Charged side chains are comfortable in water, so a protein that covers them has to offer something in return. That was the problem posed by this site on the mitochondrial ubiquinone biosynthesis protein COQ4 homolog from Rhabditida, where acidic and basic residues mingle with a few aromatic and aliphatic ones across helices and loops. The binder was a nanobody, numbered here sequentially along its chain. Nothing was measured in a lab: all structures and outcomes were computed.

Target sequence: MIAAMSEVTVLPSILKKIHSRMENDVEGRVILSKKPRVNESTVDRNYLRSLPDGTFGREYERFLEKLKTSPDNRPPVKYIDDLDLLYVMQRYRETHDFTHTILEMKPNMLGEVTVKYFEAIQLGLPMCISAAIFGGARLGPKHRQLFTTYYLPWIVETAIKCRLFIALDWESRFHLPISDIQKELGFQPFSLDK

Starting nanobody: QVQLVESGGGLVQPRGSLRLSCAASGFTISEYTMSWYRQAPGKEREMVSTIIVYTDYTNYSDSVKGRFTISRDNAKNTVYLHMNSLKPEDTAVYYCNAARRRPTPWGQGTQVTVSS

The predicted pose of the binder on its target:
């Protein structure tokens, strides 16, 4: 209840900050102008399936197939009348699985918590912050130790240092290797080699 | 309506140079990712180079790094592939493509033949 009331009062201001950061990014301006959508009708999975192993598009398609799912289609938040801010929320929701794919985080509890921390730091969205905290609290002792020791330090550094993910024209990069996109974004992939 | 026309191919000796051109019509390249691919006889089409035009980010396959350079001219709505230190294994039909969500249809391409 407190979190829901906080979302009503602070969410538009947070979305405005994200929108401003996107406007200051060359690709972000294109995304905000064209307002591309990511869903079953806009994603050509046959094309993605045809791409070489290790490309962003091929691995994203594998992620979708493994989950037997489609992009998030929850309805927009009704109390946001500004179409640009509504689109920012939609873009966040629709690119969440891209974030999993590029960070190489599996769609399990540990991976989801890690991605939520990343999104909470990059975006500041209340629902991301809540999911990160409560998701972390639900980890079992072994997973919590792995998370706090290895994943958390890496994801905090990564989220601070790398480019703003929501501003990226992801759909134009499906044919590129994940490793090249990671280099472009300015982060090192996760490794348990510590 | 959307069209990409490749040109500039030909027969060249090893360690020679060529410049391929990709002229776009029906859209403005400045908002797109433009890529060069090649296909040798009996092989699958492979990516050679990519430019994200509005950021000038470039990417090259390992086989051409250091030898090929992709560039653009927004005023002519054209992308180039500058190929240096050519080798016989570079012999292929070269295609350009624009991508946002899926590639444009493949055109005729331009033949590059490096004599052995």
């Amino acid at each position: 209840m407190i979190a829901a009331m906080s979302e009503v009062t602070v969410l538009p201001s947070i979305l405005k900050k994200i929108h401003s950061r996107m406007e200051n990014d060359v690709e972000g301006r294109v995304i905000l102008s064209k307002k591309p959508r990511v869903n079953e009708s806009t994603v050509d999975r046959n094309y993605l399936r045809s791409l070489p192993d290790g490309t962003f598009g091929r691995e994203y398609e594998r992620f979708l197939e493994k989950l037997k799912t489609s992009p998030d289609n929850r309805p927009p938040v009704k109390y946001i009348d500004d179409l640009d801010l509504l689109y920012v929320m939609q873009r966040y929701r629709e690119t969440h699985d891209f974030t999993h794919t590029i960070l190489e985080m599996k769609p399990n509890m540990l991976g989801e918590v890690t991605v939520k921390y990343f999104e909470a730091i990059q975006l500041g969205l209340p629902m991301c912050i809540s999911a990160a905290i409560f998701g972390g609290a639900r980890l079992g002792p072994k997973h919590r130790q792995l998370f706090t020791t290895y994943y958390l330090p890496w994801i905090v550094e990564t989220a601070i240092k790398c480019r703003l993910f929501i501003a990226l024209d992801w759909e134009s990069r499906f044919h590129l290797p994940i490793s090249d996109i990671q280099k472009e974004l300015g982060f090192q992939p996760f490794s348990l080699d510590k | 309506q959307v069209q990409l026309v490749e040109s500039g191919g030909g027969l060249v000796q090893p360690r020679g140079s060529l410049r391929l051109s990709c002229a776009a019509s029906g859209f403005t390249i400045s908002e797109y990712t433009m890529s060069w691919y090649r296909q040798a006889p009996g092989k699958e089409r492979e990516m050679v180079s990519t430019i994200i035009v509005y950021t000038d980010y470039t990417n090259y396959s390992d086989s051409v790094k250091g030898r090929f350079t992709i560039s653009r001219d927004n005023a002519k709505n054209t992308v180039y592939l500058h190929m240096n230190s050519l080798k016989p294994e570079d012999t292929a039909v070269y295609y350009c493509n624009a991508a946002r969500r899926r590639p444009t249809p493949w055109g005729q391409g331009t033949q590059v033949t490096v004599s052995s």

Each mutant was made from, and compared with, the parent sequence, meaning the best design up to that point.

## Mutant 1: S35R, I52P and N59D

Binder Ser35 and Asn59 hydrogen-bonded to target His175 and Asp180, respectively, while Ile52 lay against target Arg173. With these three substitutions, contact with the target was predicted to weaken sharply. No reliable complex emerged, and the parent stayed. Placing an aspartate beside Asp180 may have caused repulsion, but any of the three could have been responsible.

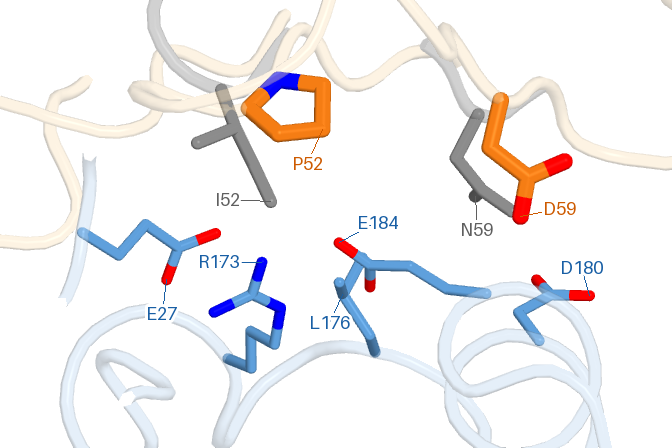
N59D and I52P overlaid on the parent's pose near target Arg173 and Asp180, with old side chains gray, new ones orange and target residues blue. These views use one predicted model apiece and draw its polar contacts as dashes; a bond that most other predictions lack is treated as absent in the text.

## Mutant 2: I52L

This time Ile52, the CDR2 residue against target Arg173, changed alone. Following I52L, the nanobody was expected to bind far more strongly, and it became the parent.

Leucine kept that contact. Binder Thr33 and Met47 gained contacts with target His175 and Leu176, although two hydrogen bonds disappeared and binder Lys65 approached the like-charged target Lys183. Moving the side chain's branch point may have let the surfaces settle differently.

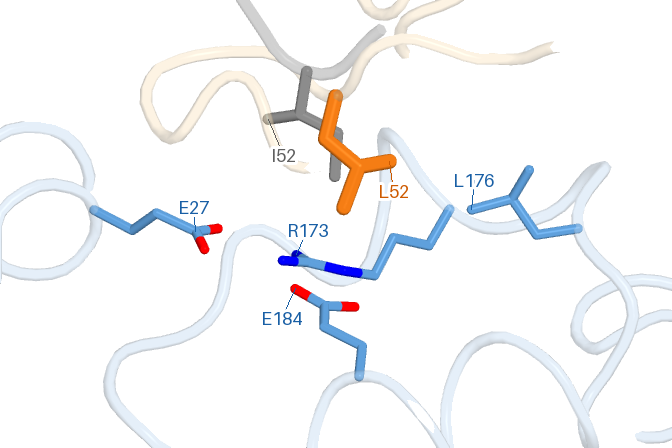
I52L with target Glu27, Arg173, Leu176 and Glu184.

## Mutant 3: R100Y

In CDR3, Arg100 shared a backbone hydrogen bond with target Ser172 and sat near the positive target Lys34. The R100Y variant's predicted affinity increased, and the substitution was kept.

Tyrosine rested on target Glu171 and Ser172, probably helping by covering surface without repelling the lysine. Its neighbor Arg101 traded a salt bridge to Glu171 for a backbone hydrogen bond and lost its hydrogen bonds to target Thr42.

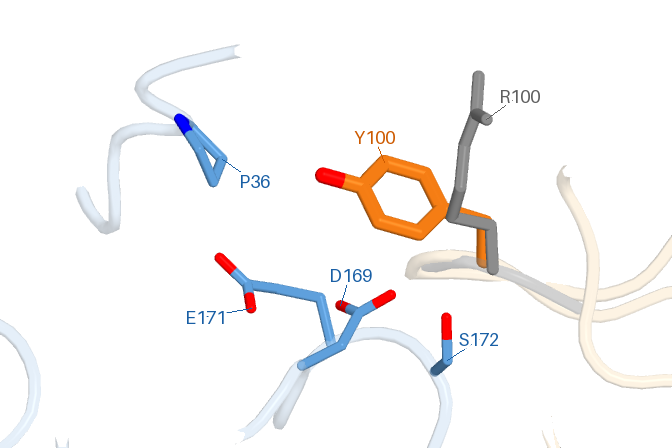
R100Y with target Pro36, Asp169, Glu171 and Ser172.

## Mutant 4: Y54L

Binder Tyr54 leaned on Glu27 and Val30 in a target helix. Modelled binding after Y54L was worse than the parent's, so tyrosine stayed. Leucine retained both partners and added target Val26, and new hydrogen bonds formed elsewhere. The contacts do not explain the decline.

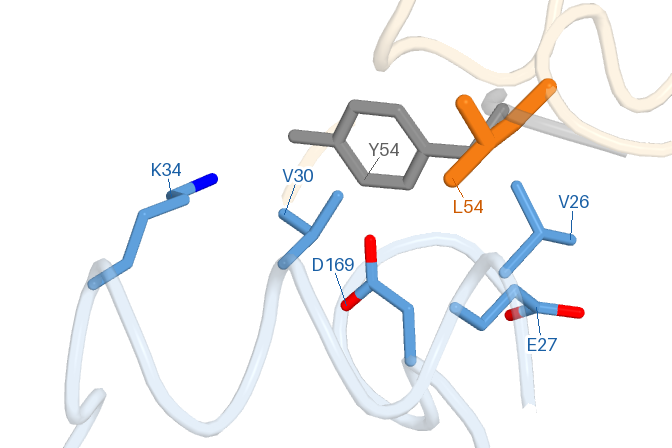
Y54L with target Val26, Glu27 and Val30.

## Mutant 5: V53P

Binder Val53 only grazed target Glu27, Asp169 and Ser172. With V53P applied, the interaction was predicted to strengthen, and the mutant became the parent. Proline settled against Ser172. Because its ring restricts the backbone, it may also have steadied CDR2 in a useful shape.

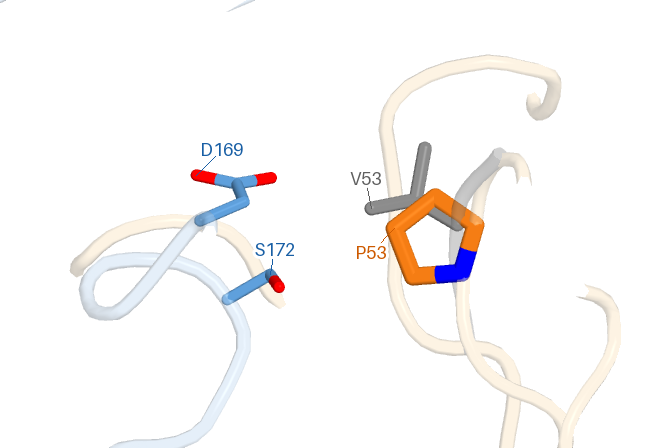
V53P with target Asp169 and Ser172.

## Mutant 6: P103L

Pro103 in CDR3 sat against target Tyr47. Following P103L, the nanobody was expected to bind more weakly, and proline was retained.

Leucine reached target His175 and made a backbone hydrogen bond to Tyr47. However, binder Ser35, Thr50 and Arg102 lost contacts with target His175, Leu176 and Asp44, respectively. Releasing proline's constraint may have unsettled the fit.

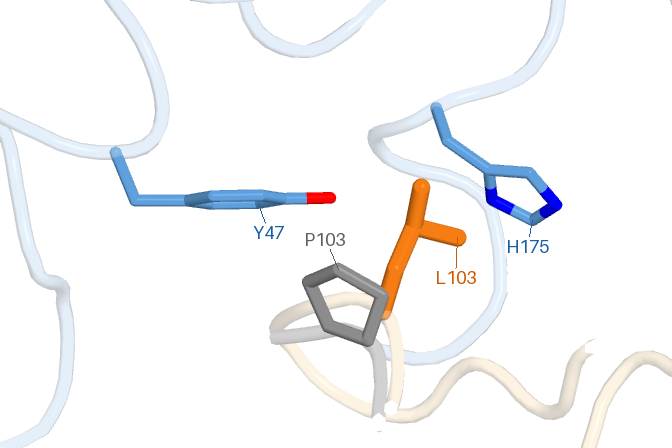
P103L with target Tyr47 and His175.

## Mutant 7: L52Y, Y54W and T55W

In CDR2, Leu52 touched target Arg173, Tyr54 touched target Glu27 and Val30, and Thr55 also met Glu27. The triple variant's computed affinity fell steeply, and it was dropped. The model could not place it with confidence. Three enlarged side chains may have overcrowded one short loop.

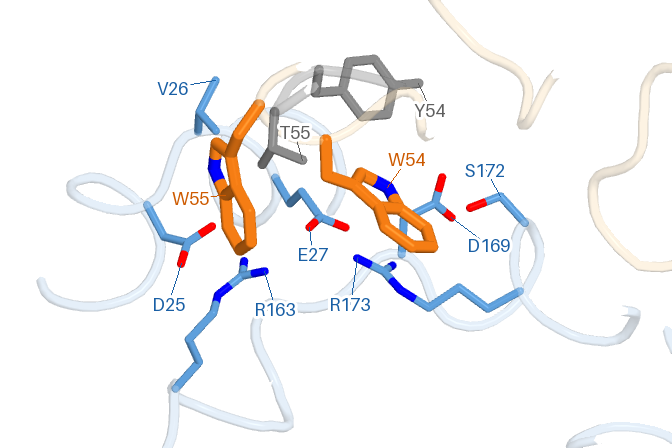
Y54W and T55W overlaid on the parent's pose near target Val26, Glu27 and Asp169.

## Mutant 8: R101N

Binder Arg101 hydrogen-bonded to the backbones of target Arg37 and Glu171 and lay along target Thr42 and Glu171. Predicted binding after R101N was far worse than the parent's, so arginine stayed.

Asparagine kept the Glu171 backbone bond, bonded to the Thr42 backbone and touched target Phe174, but lost Arg37. It was probably too short to span the same surface. Binder Pro53 and Arg102 also lost contacts.

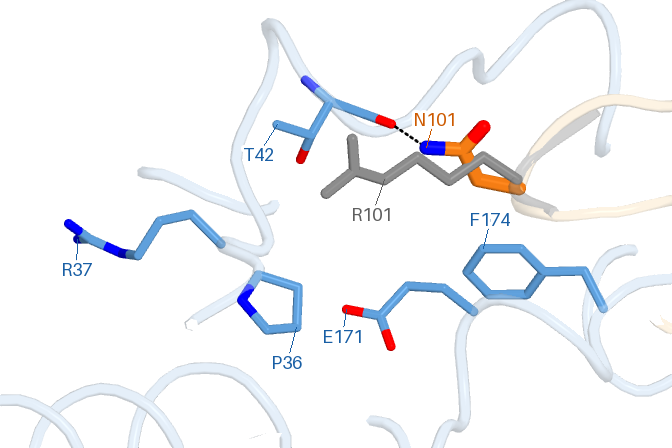
R101N with target Arg37, Thr42, Glu171 and Phe174.

## Mutant 9: E31D, L52S and A99F

Binder Glu31 formed a salt bridge with target Lys34, Leu52 met target Arg173, and Ala99 touched target His175. With all three substitutions, contact was predicted to strengthen, and they were carried forward together.

Asp31 and Ser52 only brushed the target, whereas Phe99 nestled against target Tyr47, Ser172, Phe174 and His175. Binder Thr33 gained a hydrogen bond to Ser172, while Ser35 lost its bond to His175. A ring among aromatic neighbors is a plausible source of the gain, but this mutant could not apportion credit.

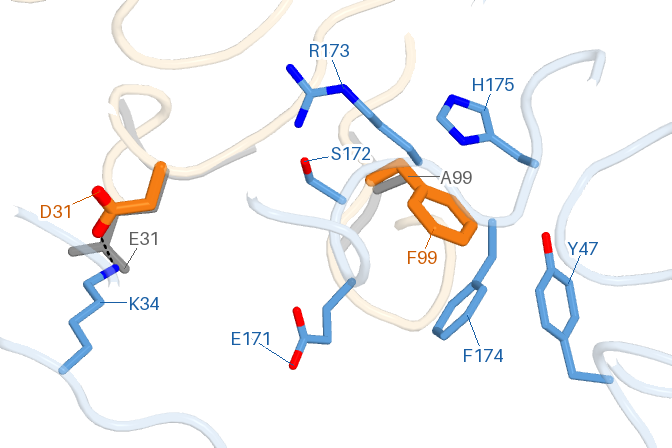
A99F and E31D with target Lys34, Tyr47, Phe174 and His175.

## Mutant 10: P103G

Binder Pro103 still rested on target Tyr47. Following P103G, the nanobody was expected to bind far more weakly, and the parent stayed. No dependable binding arrangement was found. Glycine removes both the contact surface and the backbone restraint, and the earlier leucine result also suggested that restraint mattered.

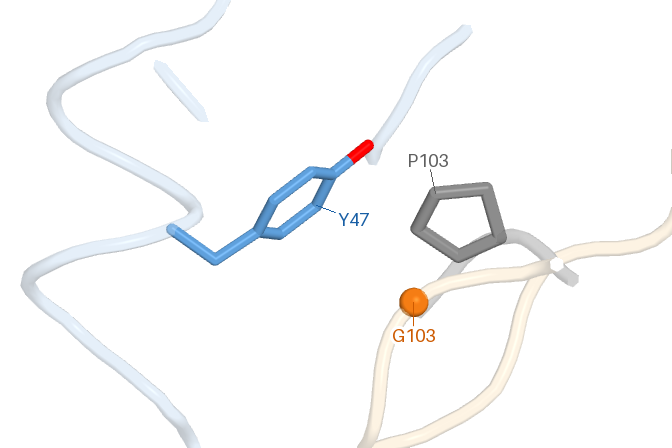
P103G overlaid on the parent's pose beside target Tyr47.

## Mutant 11: Y57R

Tyr57 in CDR2 lay against target Glu184. The Y57R variant's predicted affinity decreased, and it was set aside.

Arginine touched the glutamate without forming a salt bridge, and binder Pro53, Thr55 and Asn59 lost their previous contacts, with Thr55 shifting to target Val26. A flat ring may have supported CDR2 better than a flexible, charged chain.

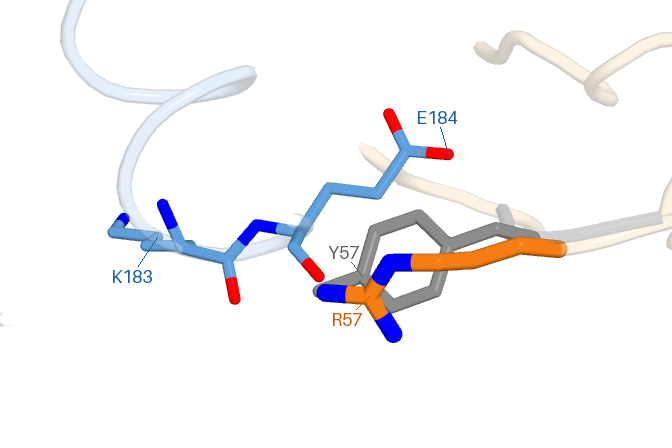
Y57R with target Lys183 and Glu184.

## Mutant 12: F99K

Binder Phe99 sat among target Tyr47, Ser172, Phe174 and His175. Computed binding after F99K was far worse than the parent's, and lysine was discarded. The complex could not be modelled reliably. Burying a charge in this largely aromatic patch was probably costly.

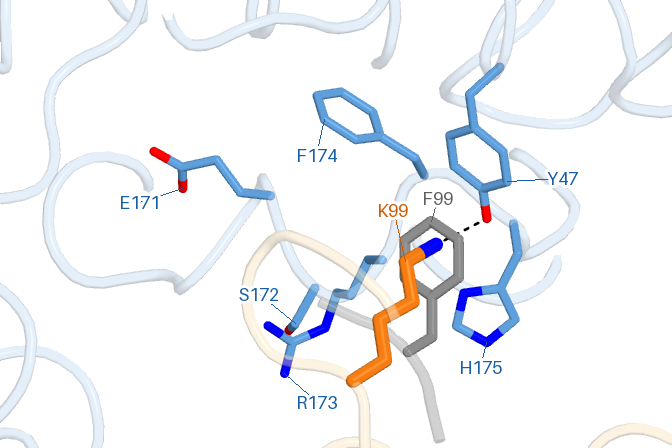
F99K with target Tyr47, Ser172, Phe174 and His175.

## Mutant 13: S35Y, P53R and Y57E

Binder Ser35 now only skimmed target His175, while Pro53 met target Ser172 and Tyr57 met target Glu184. With these substitutions, the interaction was predicted to weaken greatly, leaving the parent in place. The binder's position became uncertain. Crowding at 35, loss of the proline and repulsion between glutamates were all possible causes.

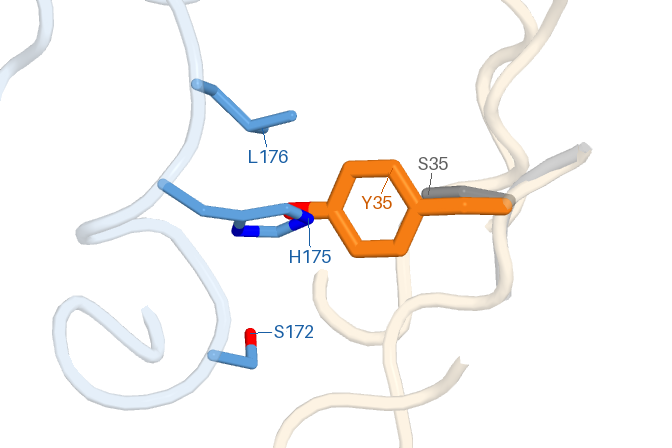
S35Y overlaid on the parent's pose near target Ser172, His175 and Leu176.

## Mutant 14: F99I

The ring of binder Phe99 contacted target Tyr47, Ser172, Phe174 and His175. Following F99I, the nanobody was expected to bind more weakly, so phenylalanine stayed.

Isoleucine held on to His175 alone, and new hydrogen bonds from binder Ser35 and Ser52 did not compensate. Hydrophobicity apparently was not enough without the ring's breadth.

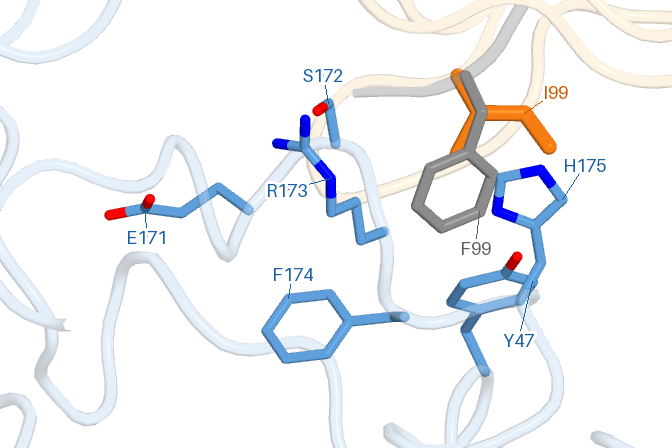
F99I with target Tyr47, Ser172, Phe174 and His175.

## Mutant 15: T33S, F99Y and R101G

Binder Thr33 hydrogen-bonded to target Ser172 and touched target His175, Phe99 occupied the aromatic patch, and Arg101 stretched to target Arg37. This variant's predicted affinity dropped sharply, and it was not kept.

Ser33 bonded to His175 instead, and Tyr99 preserved phenylalanine's partners. Gly101 retained only the backbone bond to target Glu171. Losing arginine was a likely contributor, given R101N, though the other substitutions could also have hurt.

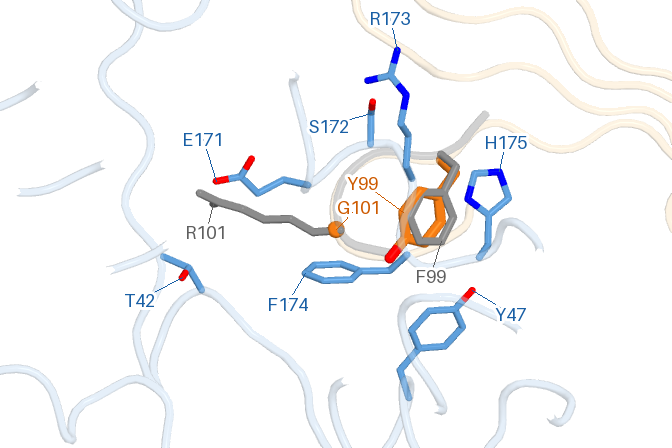
F99Y and R101G with target Thr42, Tyr47, Glu171 and His175.

## Mutant 16: F99R

Binder Phe99, between target Tyr47 and the loop bearing His175, was changed again. Modelled binding after F99R was far worse than the parent's, and the parent stood. No trustworthy complex was obtained. Arginine can stack on rings, but as with lysine, its charge was probably hard to accommodate.

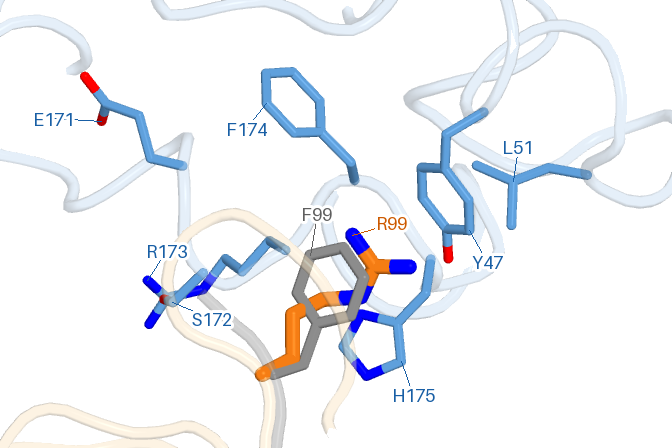
F99R overlaid on the parent's pose near target Tyr47, Phe174 and His175.

## Mutant 17: D31L, T50V and Y100F

Binder Asp31 lightly touched target Lys34, Asp169 and Ser172, Thr50 met target Leu176, and Tyr100 covered target Glu171 and Ser172. With these substitutions, contact was predicted to weaken severely, and none was retained. The model found no convincing placement. Each removed a polar group, which may have suited this charged surface poorly, but their effects could not be separated.

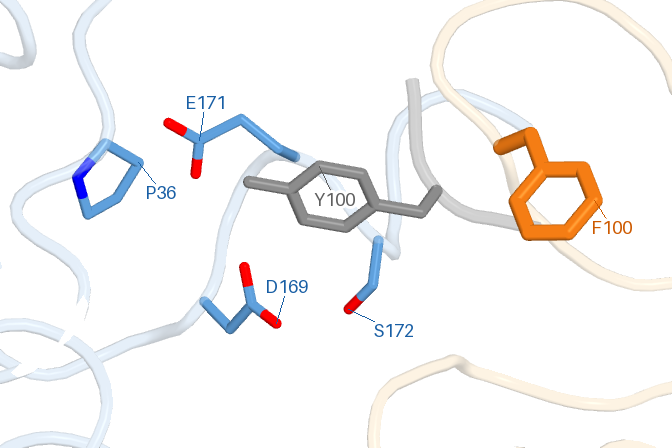
Y100F overlaid on the parent's pose near target Glu171 and Ser172.

## Mutant 18: Y57F

Binder Tyr57 rested against target Glu184. Following Y57F, the nanobody was expected to bind about as strongly as before, and the parent was kept. Phenylalanine preserved that contact and also touched target Lys183. Together with Y57R, this suggested that the ring mattered more than the hydroxyl.

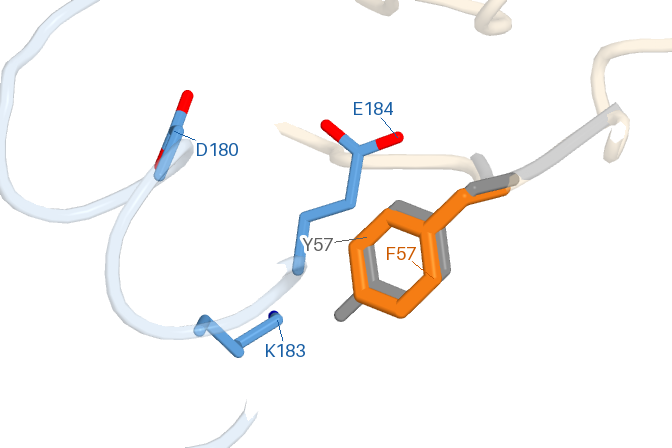
Y57F with target Asp180, Lys183 and Glu184.

## The resulting design

The best design was mutant 9, which differed from the start by E31D, I52S, V53P, A99F and R100Y. Its interface was modelled with confidence, and its predicted binding was far better than the starting nanobody's.

Final nanobody: QVQLVESGGGLVQPRGSLRLSCAASGFTISDYTMSWYRQAPGKEREMVSTISPYTDYTNYSDSVKGRFTISRDNAKNTVYLHMNSLKPEDTAVYYCNAFYRRPTPWGQGTQVTVSS

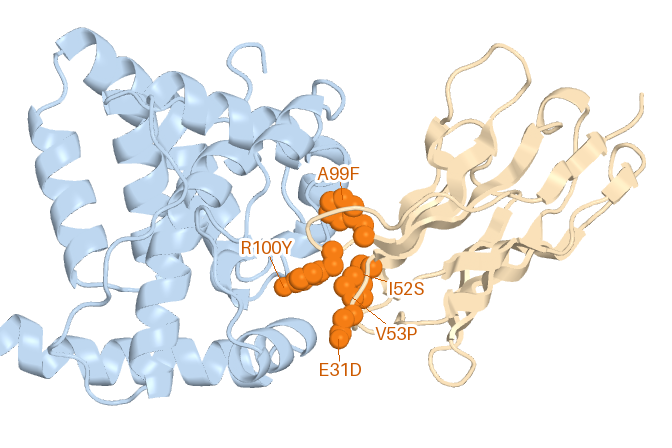
The whole final complex, with the target pale blue, the binder pale orange and side chains that differ from the start as orange spheres.

## What this target wants

The predictions favored close coverage of the target loop from Glu171 to Leu176, together with nearby Tyr47. In CDR3, that meant phenylalanine at 99 among the target's rings, tyrosine at 100 over Glu171 and Ser172, a long arginine at 101 reaching the Arg37 backbone, and proline at 103. Binder Arg102 bridged to target Asp44 and Thr33 hydrogen-bonded to Ser172, though neither was tested alone.

In CDR2, the predictions favored proline at 53, tyrosine over leucine at 54, and either tyrosine or phenylalanine at 57. Leucine beat isoleucine at 52, yet serine served in the final combination, so bulk there appeared optional.

They disfavored positive charge at 99, shortening Arg101, replacing Pro103 and enlarging several CDR2 residues at once. Despite the site's many acids, adding arginine never helped, and two of the improvements gave up salt bridges. Well-placed rings and restrained loops appeared to count for more than matching charges.